Refining a nanobody against a Nesterenkonia immunity protein

An arginine on a β-strand, with glutamine and tyrosine just before it and glutamate just beyond, marked the site studied here. The target was immunity protein 10 of a polymorphic toxin system from Nesterenkonia, possibly a single domain of it, and the binder was a 123-residue nanobody. All structures and binding outcomes were predicted by computation, not measured.

Target sequence: MEALFSRHYVEWGDYEEVDDEVSRFFVVMGNFDCHGLQYRVEETQDEVAVAVITGTREGVNECTEEAVLGAIDVELENPVGVRDVVDLSQRL

Starting nanobody: QVQLVESGGGLAKPGGSLRLSCVATGTISRKDDMGWYRQAPGKDRELVAEILYNGGIDYADSVKGRFTISRDDAKNAVYLQMSDLKSEDTAVYYCNIWKNGSADSSQPGRSYWGQGTRVTVSS

Predicted complex (target, then binder):
Amino acid sequence: MEALFSRHYVEWGDYEEVDDEVSRFFVVMGNFDCHGLQYRVEETQDEVAVAVITGTREGVNECTEEAVLGAIDVELENPVGVRDVVDLSQRL
Amino acid sequence: QVQLVESGGGLAKPGGSLRLSCVATGTISRKDDMGWYRQAPGKDRELVAEILYNGGIDYADSVKGRFTISRDDAKNAVYLQMSDLKSEDTAVYYCNIWKNGSADSSQPGRSYWGQGTRVTVSS
């Protein structure tokens, strides 16, 4: 896993189920050359709670001020099913 | 695969100090984030302090200047030095490890929590 600096949560706007084990979360972020994504996830019987984290890649000295639509695939232990999908960062 | 054991909780008077310790066993990476959360009766769990492998430290506003988090990667331990304790610090304190997921890793994200250590601050 690549190290990221100045990490902070970014609100995800939407998600889609890619398959039974993976759901894709969409965020507005900085350009991909300069910025990366990480996630935290907790699953219970009732919820899938996801926090998306963005930060600056190691060794990058110059970042343009552009916004892009990014996505991160979140691996789950169980299918989303009937569970609520919520933003974990509001609890952290 | 990871087990966390907290210690150091107990009873303190306002203005007092306690030092919480947490030792992890199992598969730990230097790139894991470590922290302390707390939960008072009837309230949601909240972040107290978090220390990242690359030097970032974050504190809840309510504890800034009073609590200090540190980690010892050689011992797989994280510590919380609590000073100037207040009654509102009364809670069960949980040690935590976040193994974050990322696009460049095949390992899924996971969280690990200890069983908690109770801190009571009362006159």

Residues are numbered sequentially along each chain, without an antibody numbering scheme. In the starting model, that arginine, Arg40, formed salt bridges with the binder's Asp33 and Glu50. CDR1 and CDR2 met the target's N-terminal loop, while CDR3 ran along the Gln38–Glu42 strand and reached Glu75 and Glu77. Each round applied substitutions to the running best, initially this design.

1. Variant W98Y/G101W showed a large loss in predicted affinity. In CDR3, Trp98 had packed against the target's Arg40, Glu42, Leu88 and Leu92, and Gly101 had made a backbone-to-backbone hydrogen bond with target Tyr39. The variant could not be placed with confidence. A smaller ring at 98 or crowding at 101 might have been responsible.

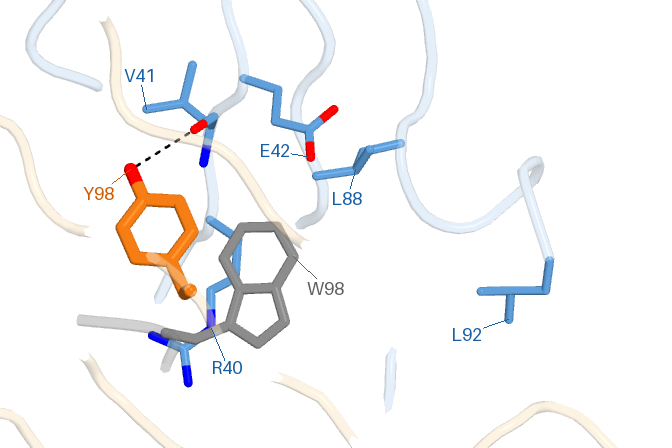
W98Y near target Arg40, Glu42, Leu88 and Leu92, with the old side chain gray, the new one orange and target residues blue. The close-ups each come from a single predicted structure, whose polar contacts are dashed; the text counts only contacts that most of the models share.

2. When D33T/S106V was introduced, the predicted complex was far weaker. Asp33 of CDR1 had bridged the target's Arg7 and Arg40, whereas Ser106 of CDR3 only grazed target Glu75. No reliable pose emerged. Losing a carboxylate between arginines seemed the likelier cause, although neither substitution was tested alone.

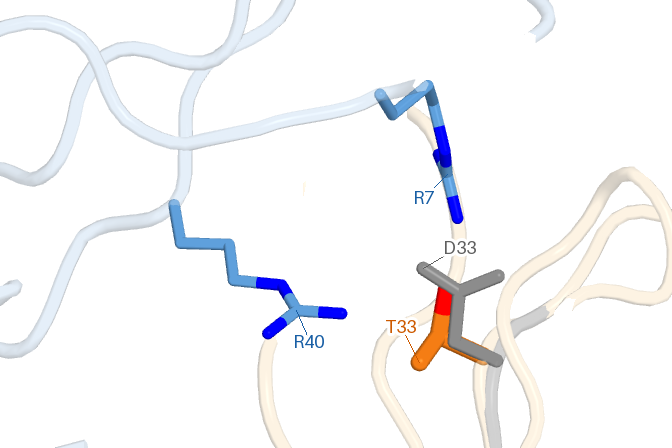
D33T laid onto the earlier pose, beside target Arg7 and Arg40.

3. With N100W, predicted binding weakened sharply. Asn100 of CDR3 had hydrogen-bonded to the target's Gln38 and Arg40, and the variant had no convincing position on the target. The large indole ring probably did not fit the space that asparagine had occupied.

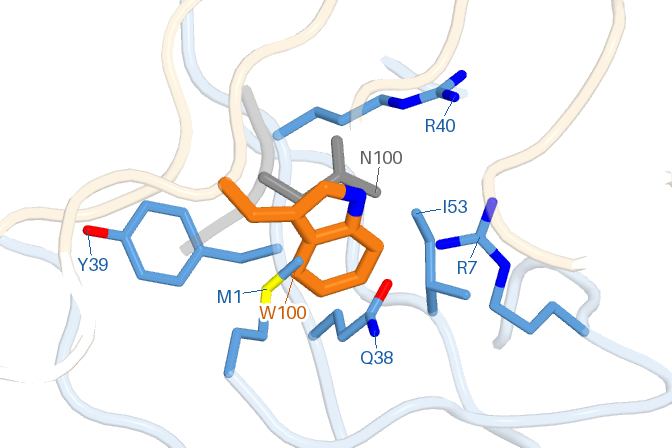
N100W laid onto the earlier pose, near target Gln38, Tyr39 and Arg40.

4. The computed effect of G101V/D104S on binding was strongly negative. Asp104 of CDR3 had hydrogen-bonded to the backbone of target Glu2 while lying close to its like charge. Serine removed that charge, yet the pose became uncertain. As in round 1, Gly101 had been replaced, suggesting that its backbone pairing with target Tyr39 left little room for a side chain.

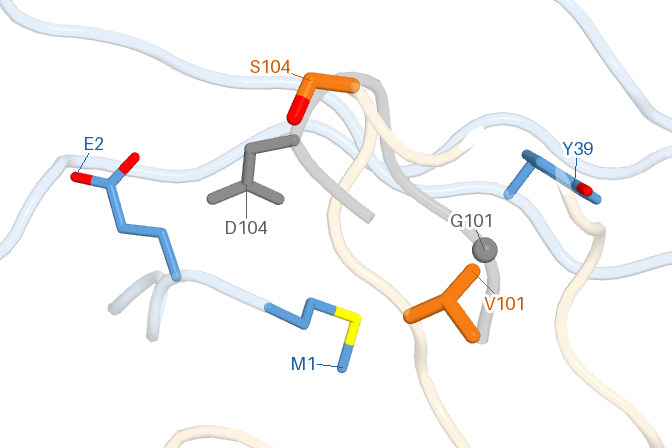
G101V/D104S laid onto the earlier pose, with target Met1, Glu2 and Tyr39.

5. The N54D/A103G nanobody was predicted to bind more tightly and became the running best. Asn54 of CDR2 had hydrogen-bonded to the backbone of target Leu4; aspartate instead packed against Phe5 and formed a salt bridge with Arg7. Position 103 in CDR3 touched the target only lightly with either residue. The binder's Tyr53 also gained a hydrogen bond to target Gln38, and its Asp104 no longer faced the charge of Glu2. The new ion pair was a plausible contributor, but Gly103 may have helped by letting the loop adjust.

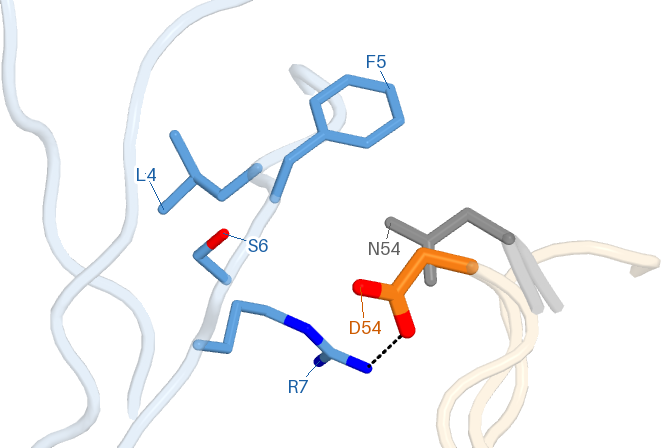
N54D beside target Leu4, Phe5, Ser6 and Arg7.

6. Here W98S/P108R greatly lowered predicted binding, and no dependable pose remained. Serine could cover little of the surface that Trp98 had occupied. Pro108, also in CDR3, had rested against target Glu75; arginine offered a complementary charge but gave up proline's rigidity. Either change could have been costly.

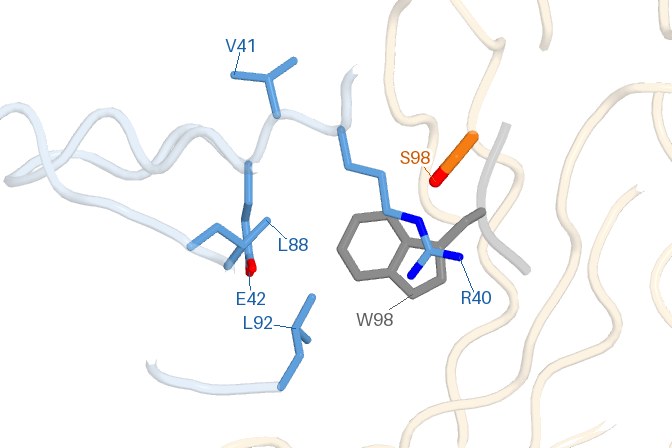
W98S near target Arg40, Glu42, Leu88 and Leu92.

7. Variant N100D/G103A suffered a large drop in computed affinity, with no well-defined complex. Alanine at 103 had been compatible with the starting pose, so suspicion fell on Asp100. Although near target Arg40, aspartate lacked the hydrogen-bond donor of Asn100, and a charge may have been hard to bury against Gln38.

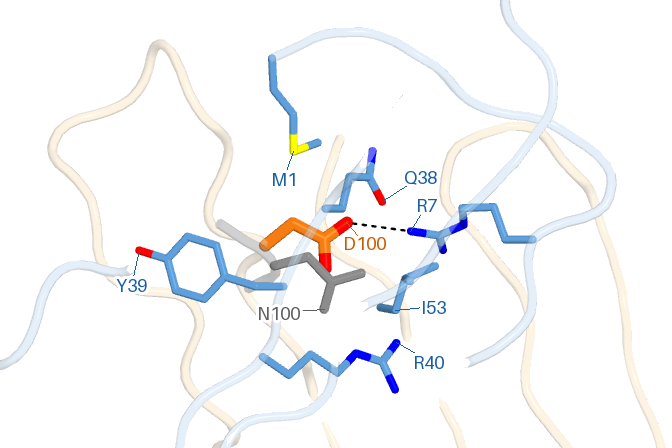
N100D near target Arg7, Gln38 and Arg40.

8. When K31Q/Y53R was introduced, the modelled complex was about as tight as before, and the running best stood. Lys31 of CDR1 had packed on target Met1 and hydrogen-bonded to its backbone; glutamine made no steady contact. Tyr53 of CDR2 had engaged the target's Ala3, Leu4, Arg7 and Gln38, of which arginine kept only Ala3. The binder's Asp54 lost its salt bridge, while framework Arg45 gained one with target Glu42. The contacts did not readily explain why so many losses cost so little.

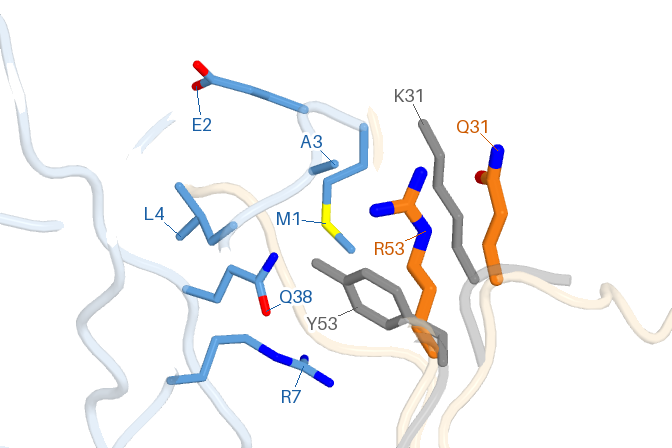
K31Q/Y53R with target Met1, Ala3, Leu4, Arg7 and Gln38.

9. With G101E, predicted binding fell steeply, and the nanobody could not be positioned reliably. This time the glycine had been replaced alone. Tryptophan, valine and glutamate differ widely in chemistry, so their shared outcome suggested that pairing with target Tyr39 depended on glycine's small size or backbone freedom.

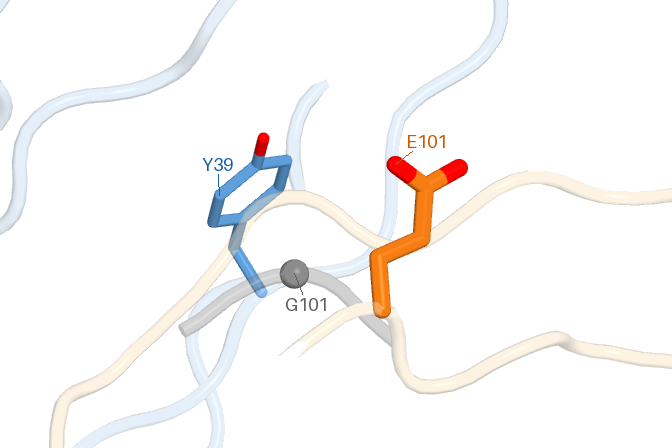
G101E laid onto the earlier pose, beside target Tyr39.

10. The predicted effect of P108Y was strongly unfavorable. Proline had packed on target Glu75, whereas tyrosine lay against Met1 and Tyr39. The neighboring Gly109 and Arg110 found new contacts with target Val41, and Arg110 a salt bridge with Glu43. However, the binder's Lys31, Asp54 and Asn100 lost their polar links to Met1, Arg7 and Gln38, respectively. Proline had probably held CDR3 in a shape that suited the rest of the interface.

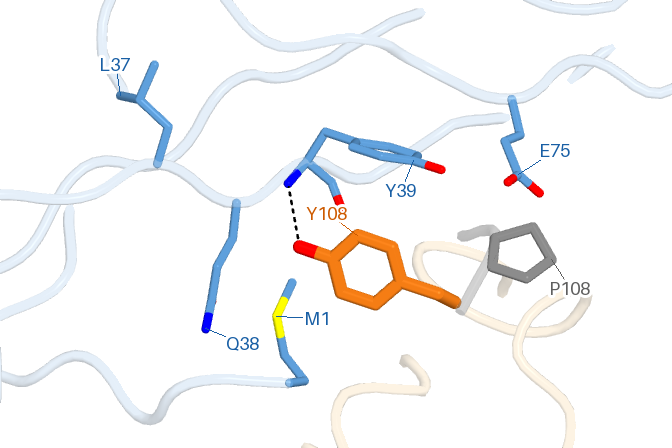
P108Y among target Met1, Tyr39 and Glu75.

11. The K31Y/S105T nanobody was expected to bind more tightly, and both substitutions were carried forward. Tyr31 gave up lysine's hydrogen bond but packed against both Met1 and Ala3 of the target, a nonpolar patch suited to an aromatic ring. Thr105 in CDR3 only brushed target Val22 and Glu75, and the binder's Arg45 gained a salt bridge with Glu42. The contacts pointed toward tyrosine, though its contribution was not isolated.

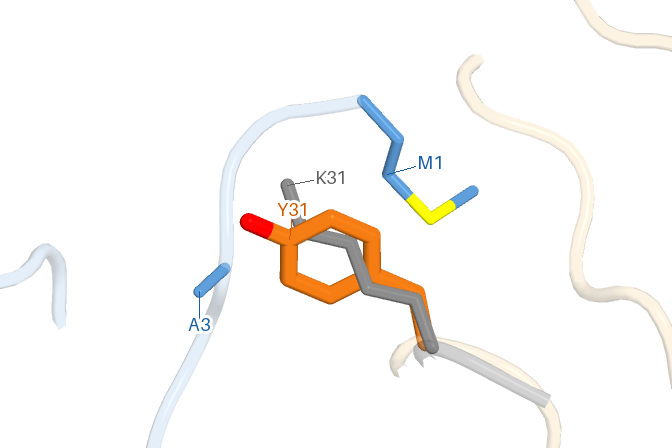
K31Y beside target Met1 and Ala3.

12. Here W98E cut predicted binding severely. Glutamate still packed on target Arg40, but lost Leu88 and Leu92 and brought a negative charge close to Glu42. The binder's Ser111 and Trp113 lost their hydrogen bonds to Glu42, and its Tyr37 left Leu92. Together with rounds 1 and 6, this suggested that the broad, uncharged indole supported this whole side of the interface.

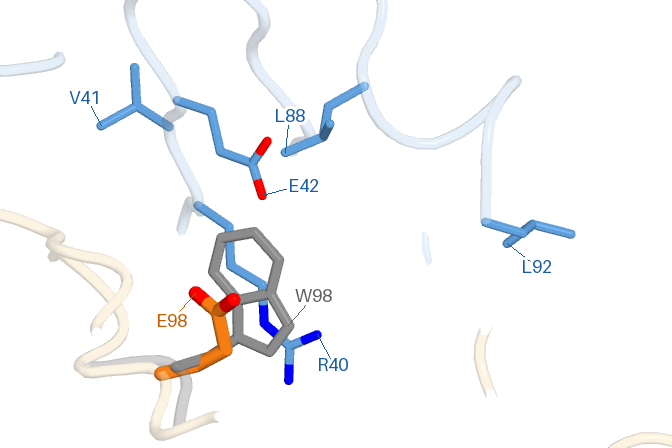
W98E among target Arg40, Glu42, Leu88 and Leu92.

13. Variant G103S showed a loss in predicted affinity. Glycine had grazed the target's Tyr39, Ile72 and Asp73, and serine similarly grazed Leu37 and Ile72. The binder's Asp104 gained a hydrogen bond to the backbone of target Glu2, while its Gln107 left Met1. These small shifts explained little; glycine may simply have suited the bend of the loop.

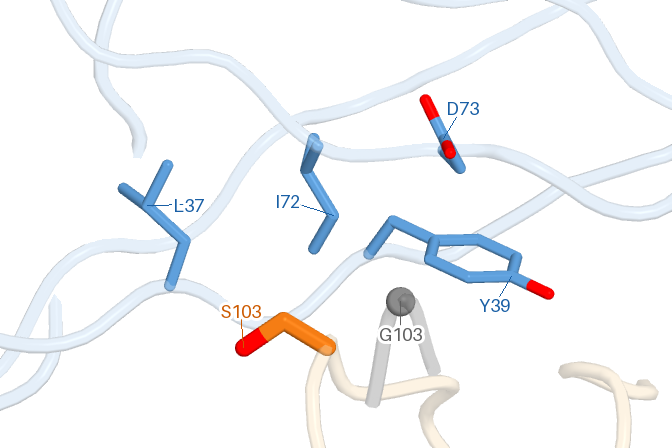
G103S near target Leu37, Tyr39, Ile72 and Asp73.

14. When Y31V/Q107T was introduced, the computed complex was much weaker. Valine lost tyrosine's packing on target Met1 and Ala3, whereas Thr107 in CDR3 touched Met1 as glutamine had. Salt bridges from the binder's Asp54 to Arg7 and from Arg110 to Glu77 also disappeared. Valine was perhaps too short, although Gln31 had lost contact in round 8 without such a penalty.

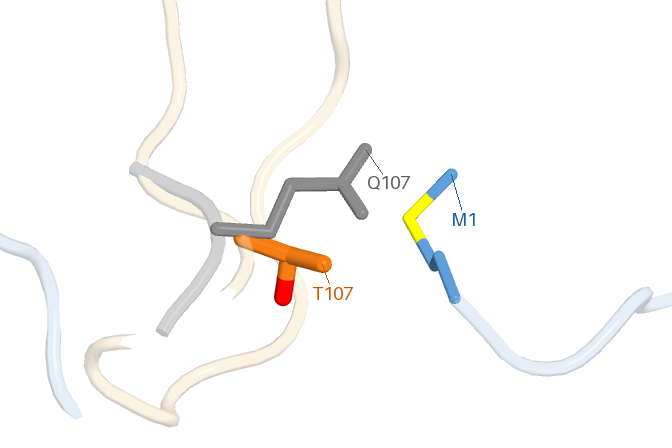
Q107T beside target Met1.

15. With N100I, predicted binding improved, giving a new running best. Isoleucine gave up asparagine's hydrogen bond to target Arg40 and packed against Met1, Gln38 and Arg40. The binder's Tyr31 gained a hydrogen bond to the Met1 backbone, and Tyr53 packed on Gln38. Read alongside the tryptophan and aspartate variants, this implied a preference for an uncharged side chain of moderate size. Even polar target residues offer hydrocarbon stems to pack against.

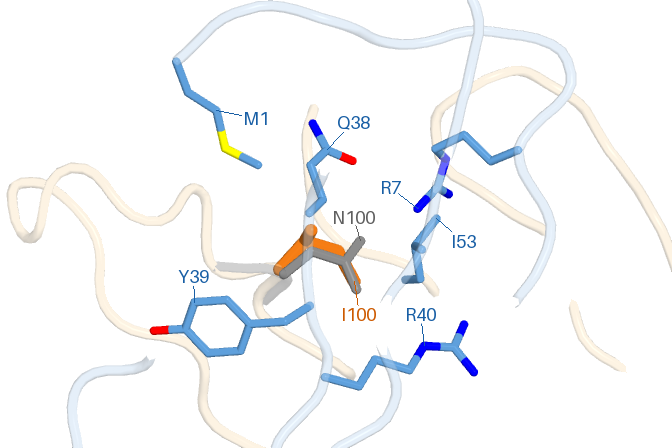
N100I among target Met1, Gln38 and Arg40.

16. The modelled effect of D32N/S106N/Q107T was positive, and all three were kept. Position 32 in CDR1 made no steady contact before or after, and Asn106 merely brushed target Glu75. Thr107 packed on Met1, which glutamine by then only skimmed. The binder's Asp54 gained packing on Arg7, but Trp98 lost Leu92 and Ile100 lost Met1 and Arg40. The contacts gave no clear explanation, though removing a negative charge might have helped against this acidic target. The presence of Thr107 here made Val31 the likelier culprit in round 14.

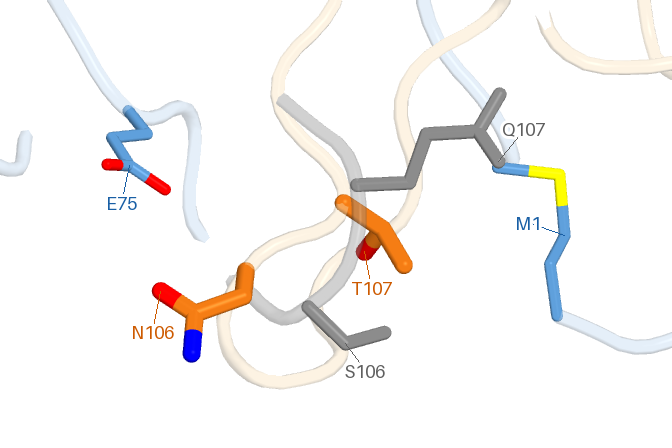
S106N/Q107T near target Met1 and Glu75.

17. The R110K nanobody was predicted to bind about as well as the running best, which was retained. Lysine preserved this CDR3 position's salt bridge with target Glu77, although the binder's Thr107 lost its packing on Met1. Either cation apparently served.

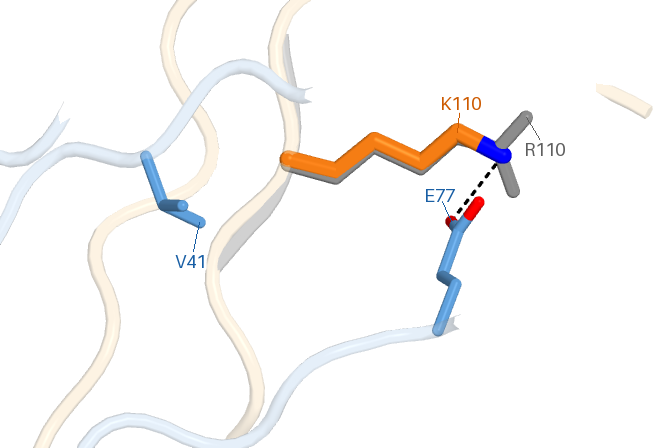
R110K near target Val41 and Glu77.

The best design overall came from round 16 and carried K31Y/D32N/N54D/N100I/A103G/S105T/S106N/Q107T. Its interface was modelled with confidence, and its predicted binding far exceeded that of the starting nanobody.

Final nanobody: QVQLVESGGGLAKPGGSLRLSCVATGTISRYNDMGWYRQAPGKDRELVAEILYDGGIDYADSVKGRFTISRDDAKNAVYLQMSDLKSEDTAVYYCNIWKIGSGDTNTPGRSYWGQGTRVTVSS

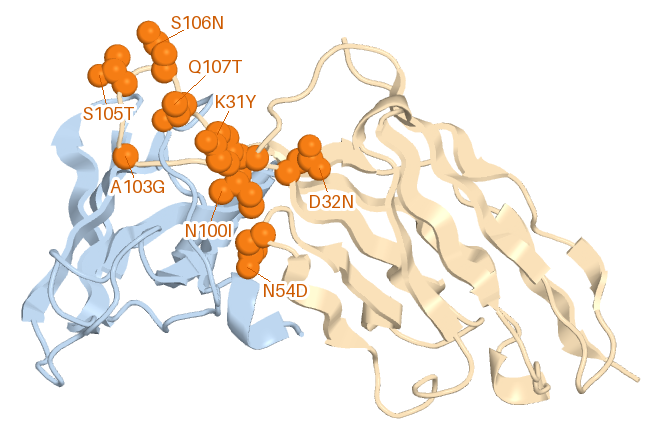
The final complex, with the target pale blue, the binder pale orange and side chains that differ from the start as orange spheres.

The predictions favored a binder that met the target's Arg7 and Arg40 with carboxylates at 33, 50 and 54, and its Glu77 with arginine or lysine at 110. Along the target strand, they favored tryptophan at 98 over Arg40, Glu42 and Leu88, isoleucine at 100 against Gln38, and glycine at 101 pairing with Tyr39, while Ser111 and Trp113 hydrogen-bonded to Glu42. Glycine at 103 and proline at 108 appeared to preserve a suitable CDR3 shape. Tyrosines at 31 and 53 covered the target's N-terminal loop, although the need for Tyr53 was not established. The changes to avoid, on these predictions, were any side chain at 101, a smaller or acidic residue at 98, great bulk at 100 or 108, serine at 103, and probably a negative charge at 100, valine at 31 or loss of the carboxylate at 33.